How does a binder grip a surface that offers mostly small nonpolar side chains and exposed backbone, with a few charges around them? That is the problem at this site on the head decoration protein from Comamonadaceae. The binder is a nanobody, numbered sequentially along its chain rather than by an antibody scheme.

Target: MQSCCNAAGVTRDVFTPDDLIVGDHVQTTEALLTGGVAYARGDLLGVDATNTVSLVADPANAKYIMPFTLTAAEATAHAATGNQLQFYSQGEFAQDRVKLAGVALTAPQIVAAKAALGPQKIELRRVL

Starting nanobody: EVQLVESGGGLVQAGGSLRLSCVASGITIEDDFIAWYRQPPGNERDWVATIDDDIPVYADSVKGRFTVSRDNAKNTLYLQMNSLEPEDTATYYCWDYDEKIWGQGTLVTVSS

Every structure, gain, loss and tie described here is a computed estimate, not a measurement.

The site centers on a helical stretch of the target carrying P108, V111, A112, K114, A115 and G118, followed by a loop with P119 and a strand with E123 and L124. Edits always refer to the nanobody. Each design is made from, and compared with, the best one so far, called the reference.

## Design 1: position 57

What does V57→A do in CDR2? It is predicted to impair binding. Valine rests against the target's P108 and V111, and alanine still reaches both, but with two fewer methyl groups it probably covers less of this nonpolar patch. The starting nanobody remains the reference.

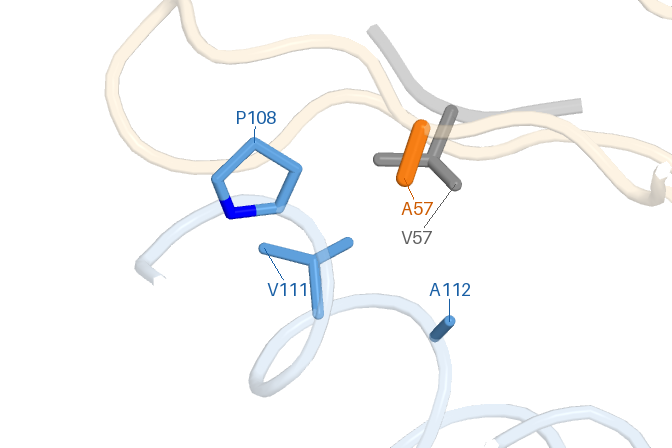
V57→A beside target P108, V111 and A112, with the old side chain gray, the new one orange and target residues blue. Each close-up shows one of several predicted models, with close polar atoms joined by dashes; the description keeps to bonds found in a majority of the models.

## Design 2: position 95

How does W95→F fare in CDR3? The modelled interaction gets much weaker, and the edit is dropped. Tryptophan lies over the target's G118 and P119, whereas the phenylalanine design cannot be placed reliably. Glycine and proline offer a surface suited to a broad ring, and the smaller ring may cover too little.

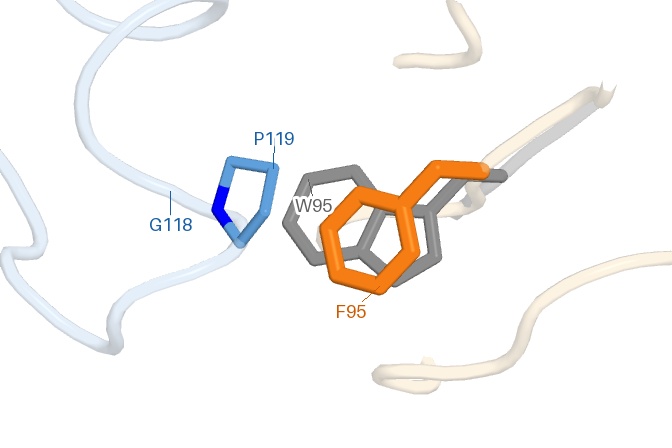
W95→F with target G118 and P119.

## Design 3: position 56

What follows from P56→T in CDR2? The nanobody is predicted to bind better, and this becomes the reference. Neither residue keeps a steady hold on the target, so contacts do not explain the gain. Removing proline's constraint might let the neighboring binder residues settle more favorably.

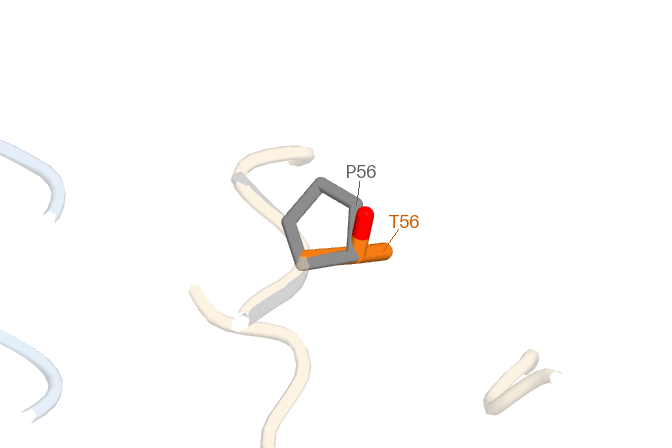
P56→T, with no target residue near enough to draw.

## Design 4: position 52

Does D52→Q change anything in CDR2? By the model, this design is less likely to bind. Aspartate sits against the target's V111, while the longer glutamine only grazes V111 and K114. Binder V57 gains a contact with target A112, but the edit is left behind.

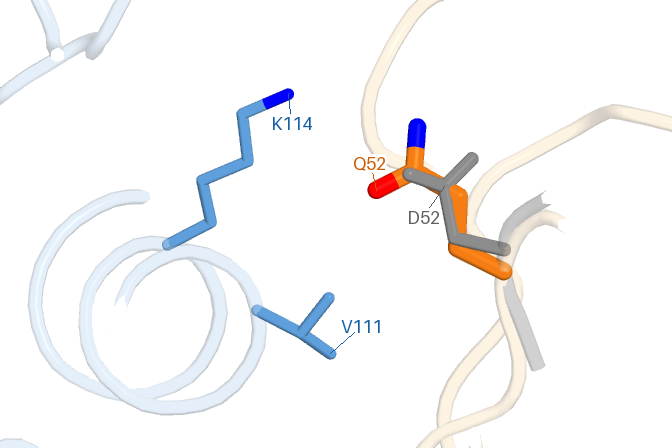
D52→Q with target V111 and K114.

## Design 5: position 57

What happens with V57→F? Predicted binding falls sharply. Valine's fit against target P108 and V111 gives way to a complex with no dependable arrangement. Since alanine also does worse, the likely lesson is that this spot needs a particular size, and a ring crowds it. Valine stays.

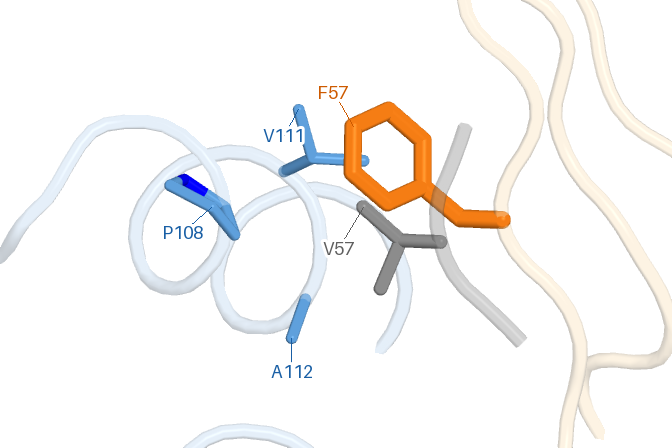
V57→F with target P108, V111 and A112.

## Design 6: position 52

And D52→Y? The modelled interaction is about as strong as before, so the reference stands. Aspartate's contact with target V111 disappears, and tyrosine makes no lasting replacement. That contact therefore seems dispensable, and its weakening cannot by itself explain the glutamine result.

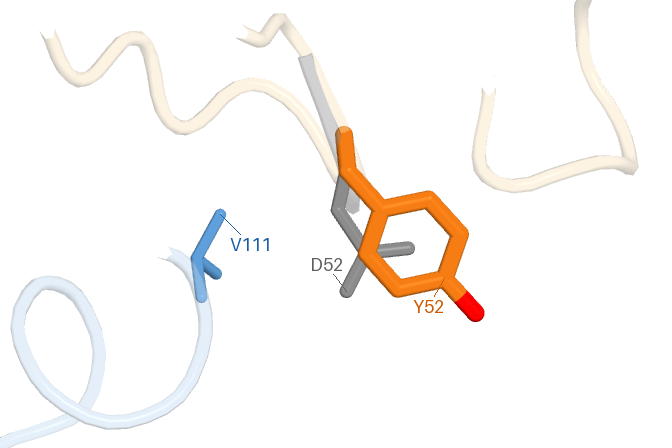
D52→Y with target V111.

## Design 7: positions 52, 57 and 97

What do D52→N, V57→I and Y97→R do together? They are predicted to impair binding severely, and none is kept. In the reference, the first two positions meet target V111, while Y97 in CDR3 lies along target K114, G118 and E123 and hydrogen bonds to the backbone of L124. The variant has no trustworthy placement. Losing that ring is a plausible cause, but the three edits cannot be separated.

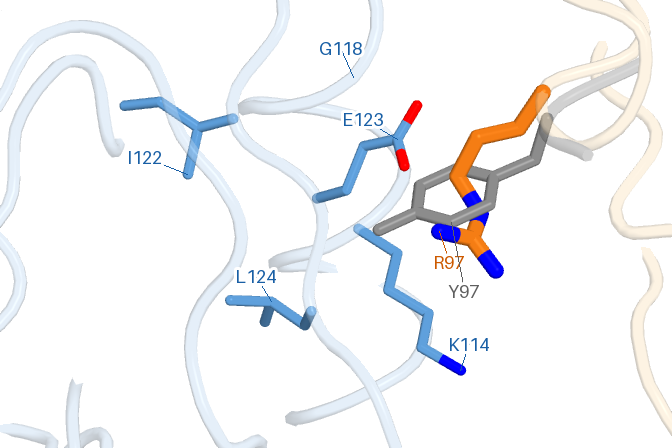
Y97→R with target K114, G118, I122, E123 and L124.

## Design 8: position 28

How does T28→D fare in CDR1? Predicted binding is essentially unchanged. Neither threonine nor aspartate holds a contact with the target, so the added charge probably faces solvent. The reference keeps threonine.

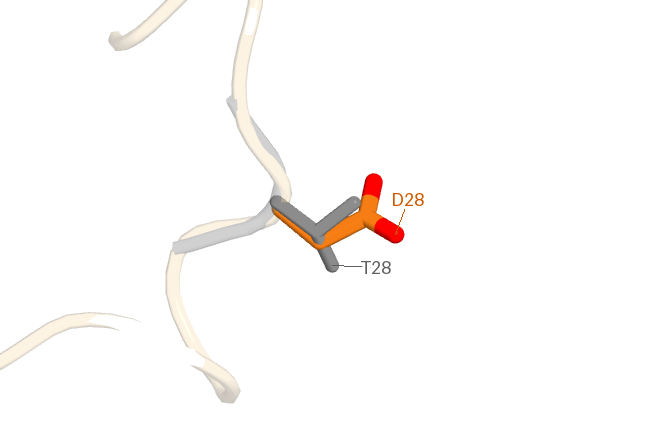
T28→D, with no target residue within drawing range.

## Design 9: positions 28, 33 and 52

What comes of combining T28→D, F33→Q and D52→Y? This design is far less likely to bind, by the model, and is set aside. F33 in CDR1 normally covers target V111, K114 and A115, but now no clear binding arrangement emerges. The other two edits are each neutral alone, which points toward the loss of the ring, although a combined effect remains possible.

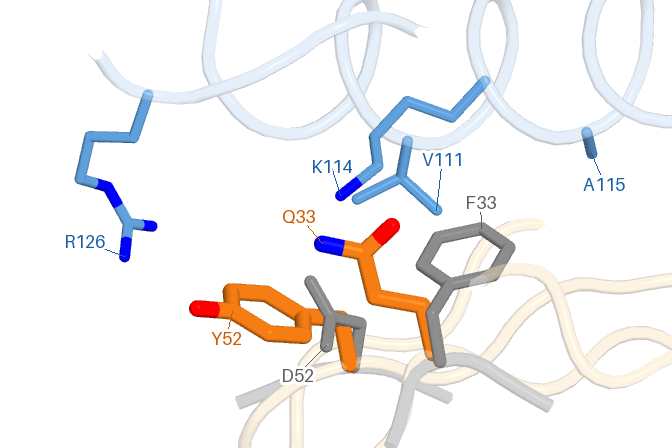
F33→Q and D52→Y laid onto the earlier design's pose, with target V111, K114, A115 and R126.

## Design 10: position 33

What does F33→E do by itself? The nanobody is predicted to bind much worse, so phenylalanine stays. Its contacts with target V111, K114 and A115 give way to an uncertain complex. Glutamate could in principle pair with that lysine, but the patch is largely hydrocarbon, including lysine's stem, and burying a charge there is probably costly.

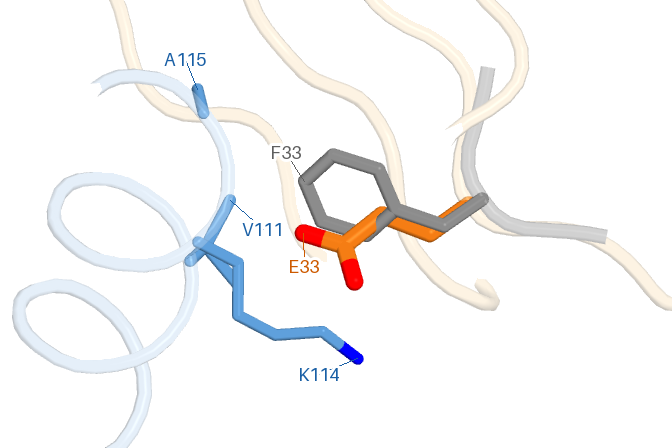
F33→E laid onto the earlier design's pose, with target V111, K114 and A115.

## Design 11: position 97

Does Y97→H matter? The prediction is about level, and the reference is unchanged. Histidine only brushes target K114 and G118, giving up tyrosine's contact with E123 and its hydrogen bond to L124. Binder V57 meanwhile picks up target A112. The contacts do not readily explain the tie, though histidine does preserve a flat, polar ring.

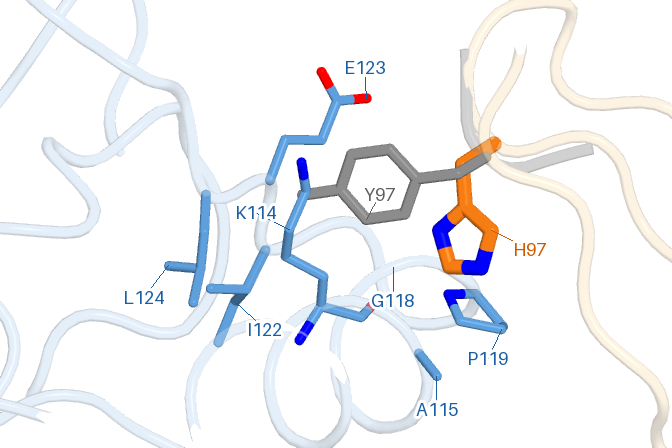
Y97→H with target K114, A115, G118, P119, I122, E123 and L124.

## Design 12: positions 33, 97 and 100

What do F33→Y, Y97→L and K100→R bring? Together they are predicted to improve binding, and all three enter the reference. Y33 still lies against target V111 and K114 and adds hydrogen bonds to the backbone of V111 and A115. R100 in CDR3 keeps lysine's salt bridge to target E123 and adds one to E92. L97 retains only the contact with target K114. The new polar bonds may outweigh that loss, but no single edit can be credited.

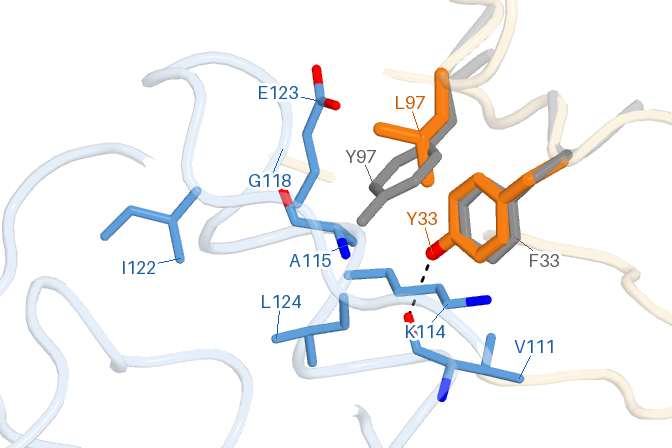
F33→Y and Y97→L with target V111, K114, A115, G118, I122, E123 and L124.

## Design 13: positions 33, 50 and 55

How do Y33→R, T50→A and I55→K fare? The modelled interaction becomes far weaker, and all are discarded. In the reference, Y33 bonds to the target helix, while in CDR2 T50 touches target V111 and I55 meets A107 and P108. The variant cannot be positioned with confidence. Two new positive charges facing a mostly nonpolar helix near target K114 may be responsible, but the blame is unresolved.

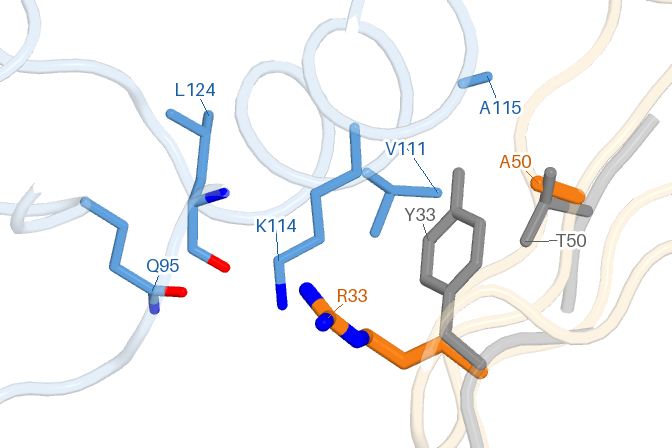
Y33→R and T50→A laid onto the earlier design's pose, with target Q95, V111, K114, A115 and L124.

## Design 14: positions 33, 50 and 100

What about Y33→F, T50→R and R100→K? Binding is predicted to be much poorer, so the reference holds. No reliable complex replaces the one with Y33's hydrogen bonds and R100's salt bridges. Two edits restore residues tolerated earlier, which casts suspicion on the large, charged R50 beside target V111. However, F33 and K100 have not been tested with L97 without it.

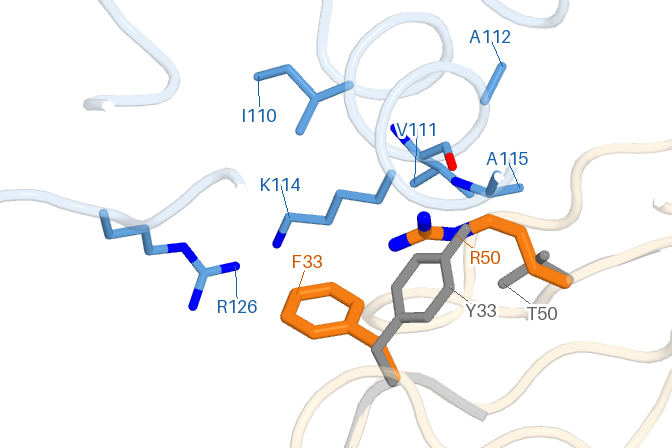
Y33→F and T50→R laid onto the earlier design's pose, with target I110, V111, A112, K114, A115 and R126.

## Design 15: positions 33, 57 and 95

What is the effect of Y33→V, V57→M and W95→N? The model makes binding far less likely, and none is carried forward. These edits remove the rings over target V111, K114, G118 and P119 and alter the fit at P108, leaving no convincing placement. The lost aromatic surface is a reasonable suspect, though no edit is isolated.

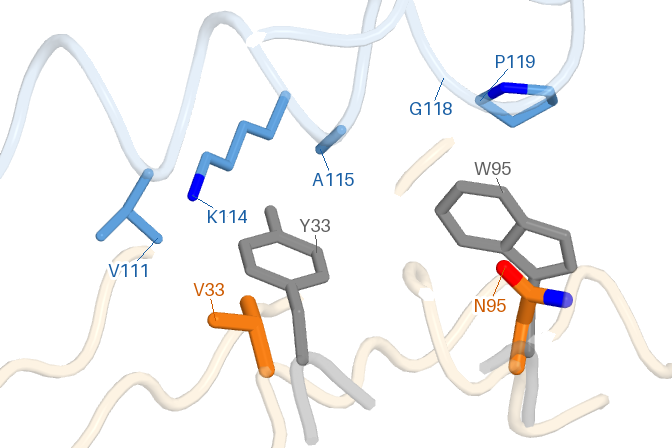
Y33→V and W95→N laid onto the earlier design's pose, with target V111, K114, A115, G118 and P119.

## Design 16: position 97

What does L97→Y do? The modelled interaction gets stronger, giving a new reference. Leucine reaches only target K114, whereas tyrosine also meets G118 and E123 and recovers the hydrogen bond to L124's backbone. Binder R100 gives up target E92, but now lies against K121 and hydrogen bonds to the backbone of G118 and P119. In hindsight, design 12 probably gains from Y33, R100 or both, despite its leucine.

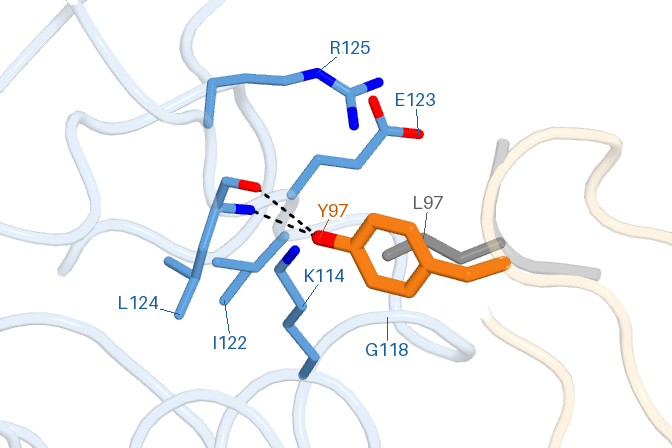
L97→Y with target K114, G118, I122, E123, L124 and R125.

## Design 17: position 100

How does R100→I fare? It is predicted to impair binding, and arginine is retained. Isoleucine makes only a glancing contact with target E123, losing the salt bridge, the backbone hydrogen bonds and the contact with K121. A hydrocarbon side chain has nothing to donate to the loop's carbonyls, which may explain the drop.

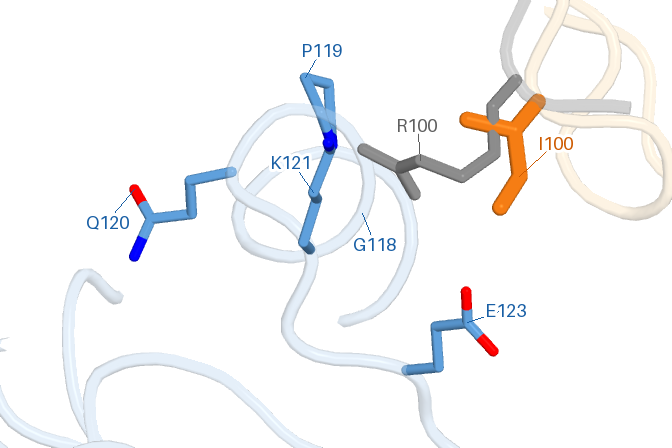
R100→I with target G118, P119, Q120, K121 and E123.

## Design 18: position 100

And R100→Q? Predicted binding is much the same, so the reference remains. Glutamine keeps a hydrogen bond to the backbone of target G118 but none of arginine's other contacts. Set beside isoleucine, this suggests that hydrogen bonding to the loop matters more here than positive charge.

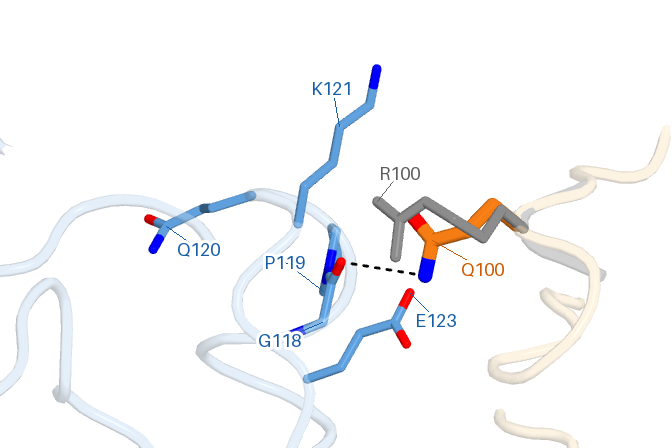
R100→Q with target G118, P119, Q120, K121 and E123.

## What this target wants

The best overall is design 16, which differs from the start by F33→Y, P56→T and K100→R. It is predicted to bind far better than the starting nanobody, with a confidently modelled interface.

Final nanobody: EVQLVESGGGLVQAGGSLRLSCVASGITIEDDYIAWYRQPPGNERDWVATIDDDITVYADSVKGRFTVSRDNAKNTLYLQMNSLEPEDTATYYCWDYDERIWGQGTLVTVSS

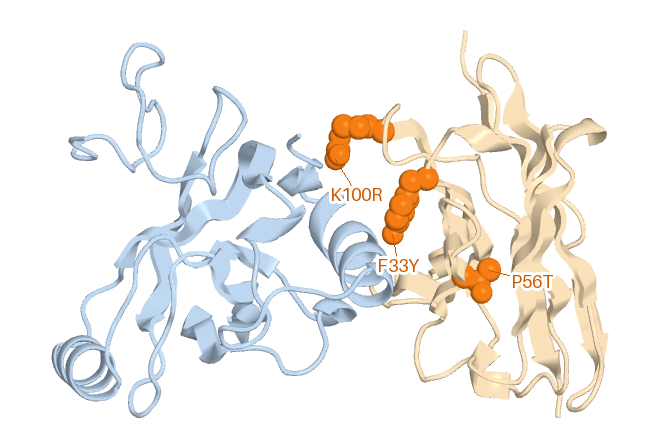
The whole final complex, with the target pale blue, the binder pale orange and side chains that differ from the start as orange spheres.

The predictions favor aromatic cover for the target's helix and loop, combined with hydrogen bonds to its backbone. That means an aromatic ring at binder position 33, tyrosine in the best design, against target V111 and K114, and tryptophan at 95 over G118 and P119. At 97 they prefer tyrosine to leucine, although histidine ties with tyrosine in an earlier background. Position 57 suits valine, position 100 a long hydrogen bond donor such as arginine or glutamine, and position 56 threonine over proline, for reasons the contacts leave open.

The binder's framework residues Y37, W47 and W102 complete the interface around target A60, A112, A115 and P119, but are never varied. Nor is binder D60, which sits near the like charge of target D58.

The predictions argue against glutamate at 33, a smaller ring at 95, alanine or phenylalanine at 57, glutamine at 52 and isoleucine at 100. More tentatively, since the evidence comes from combined edits, they discourage positive charges at 33, 50 and 55, facing the target's helix.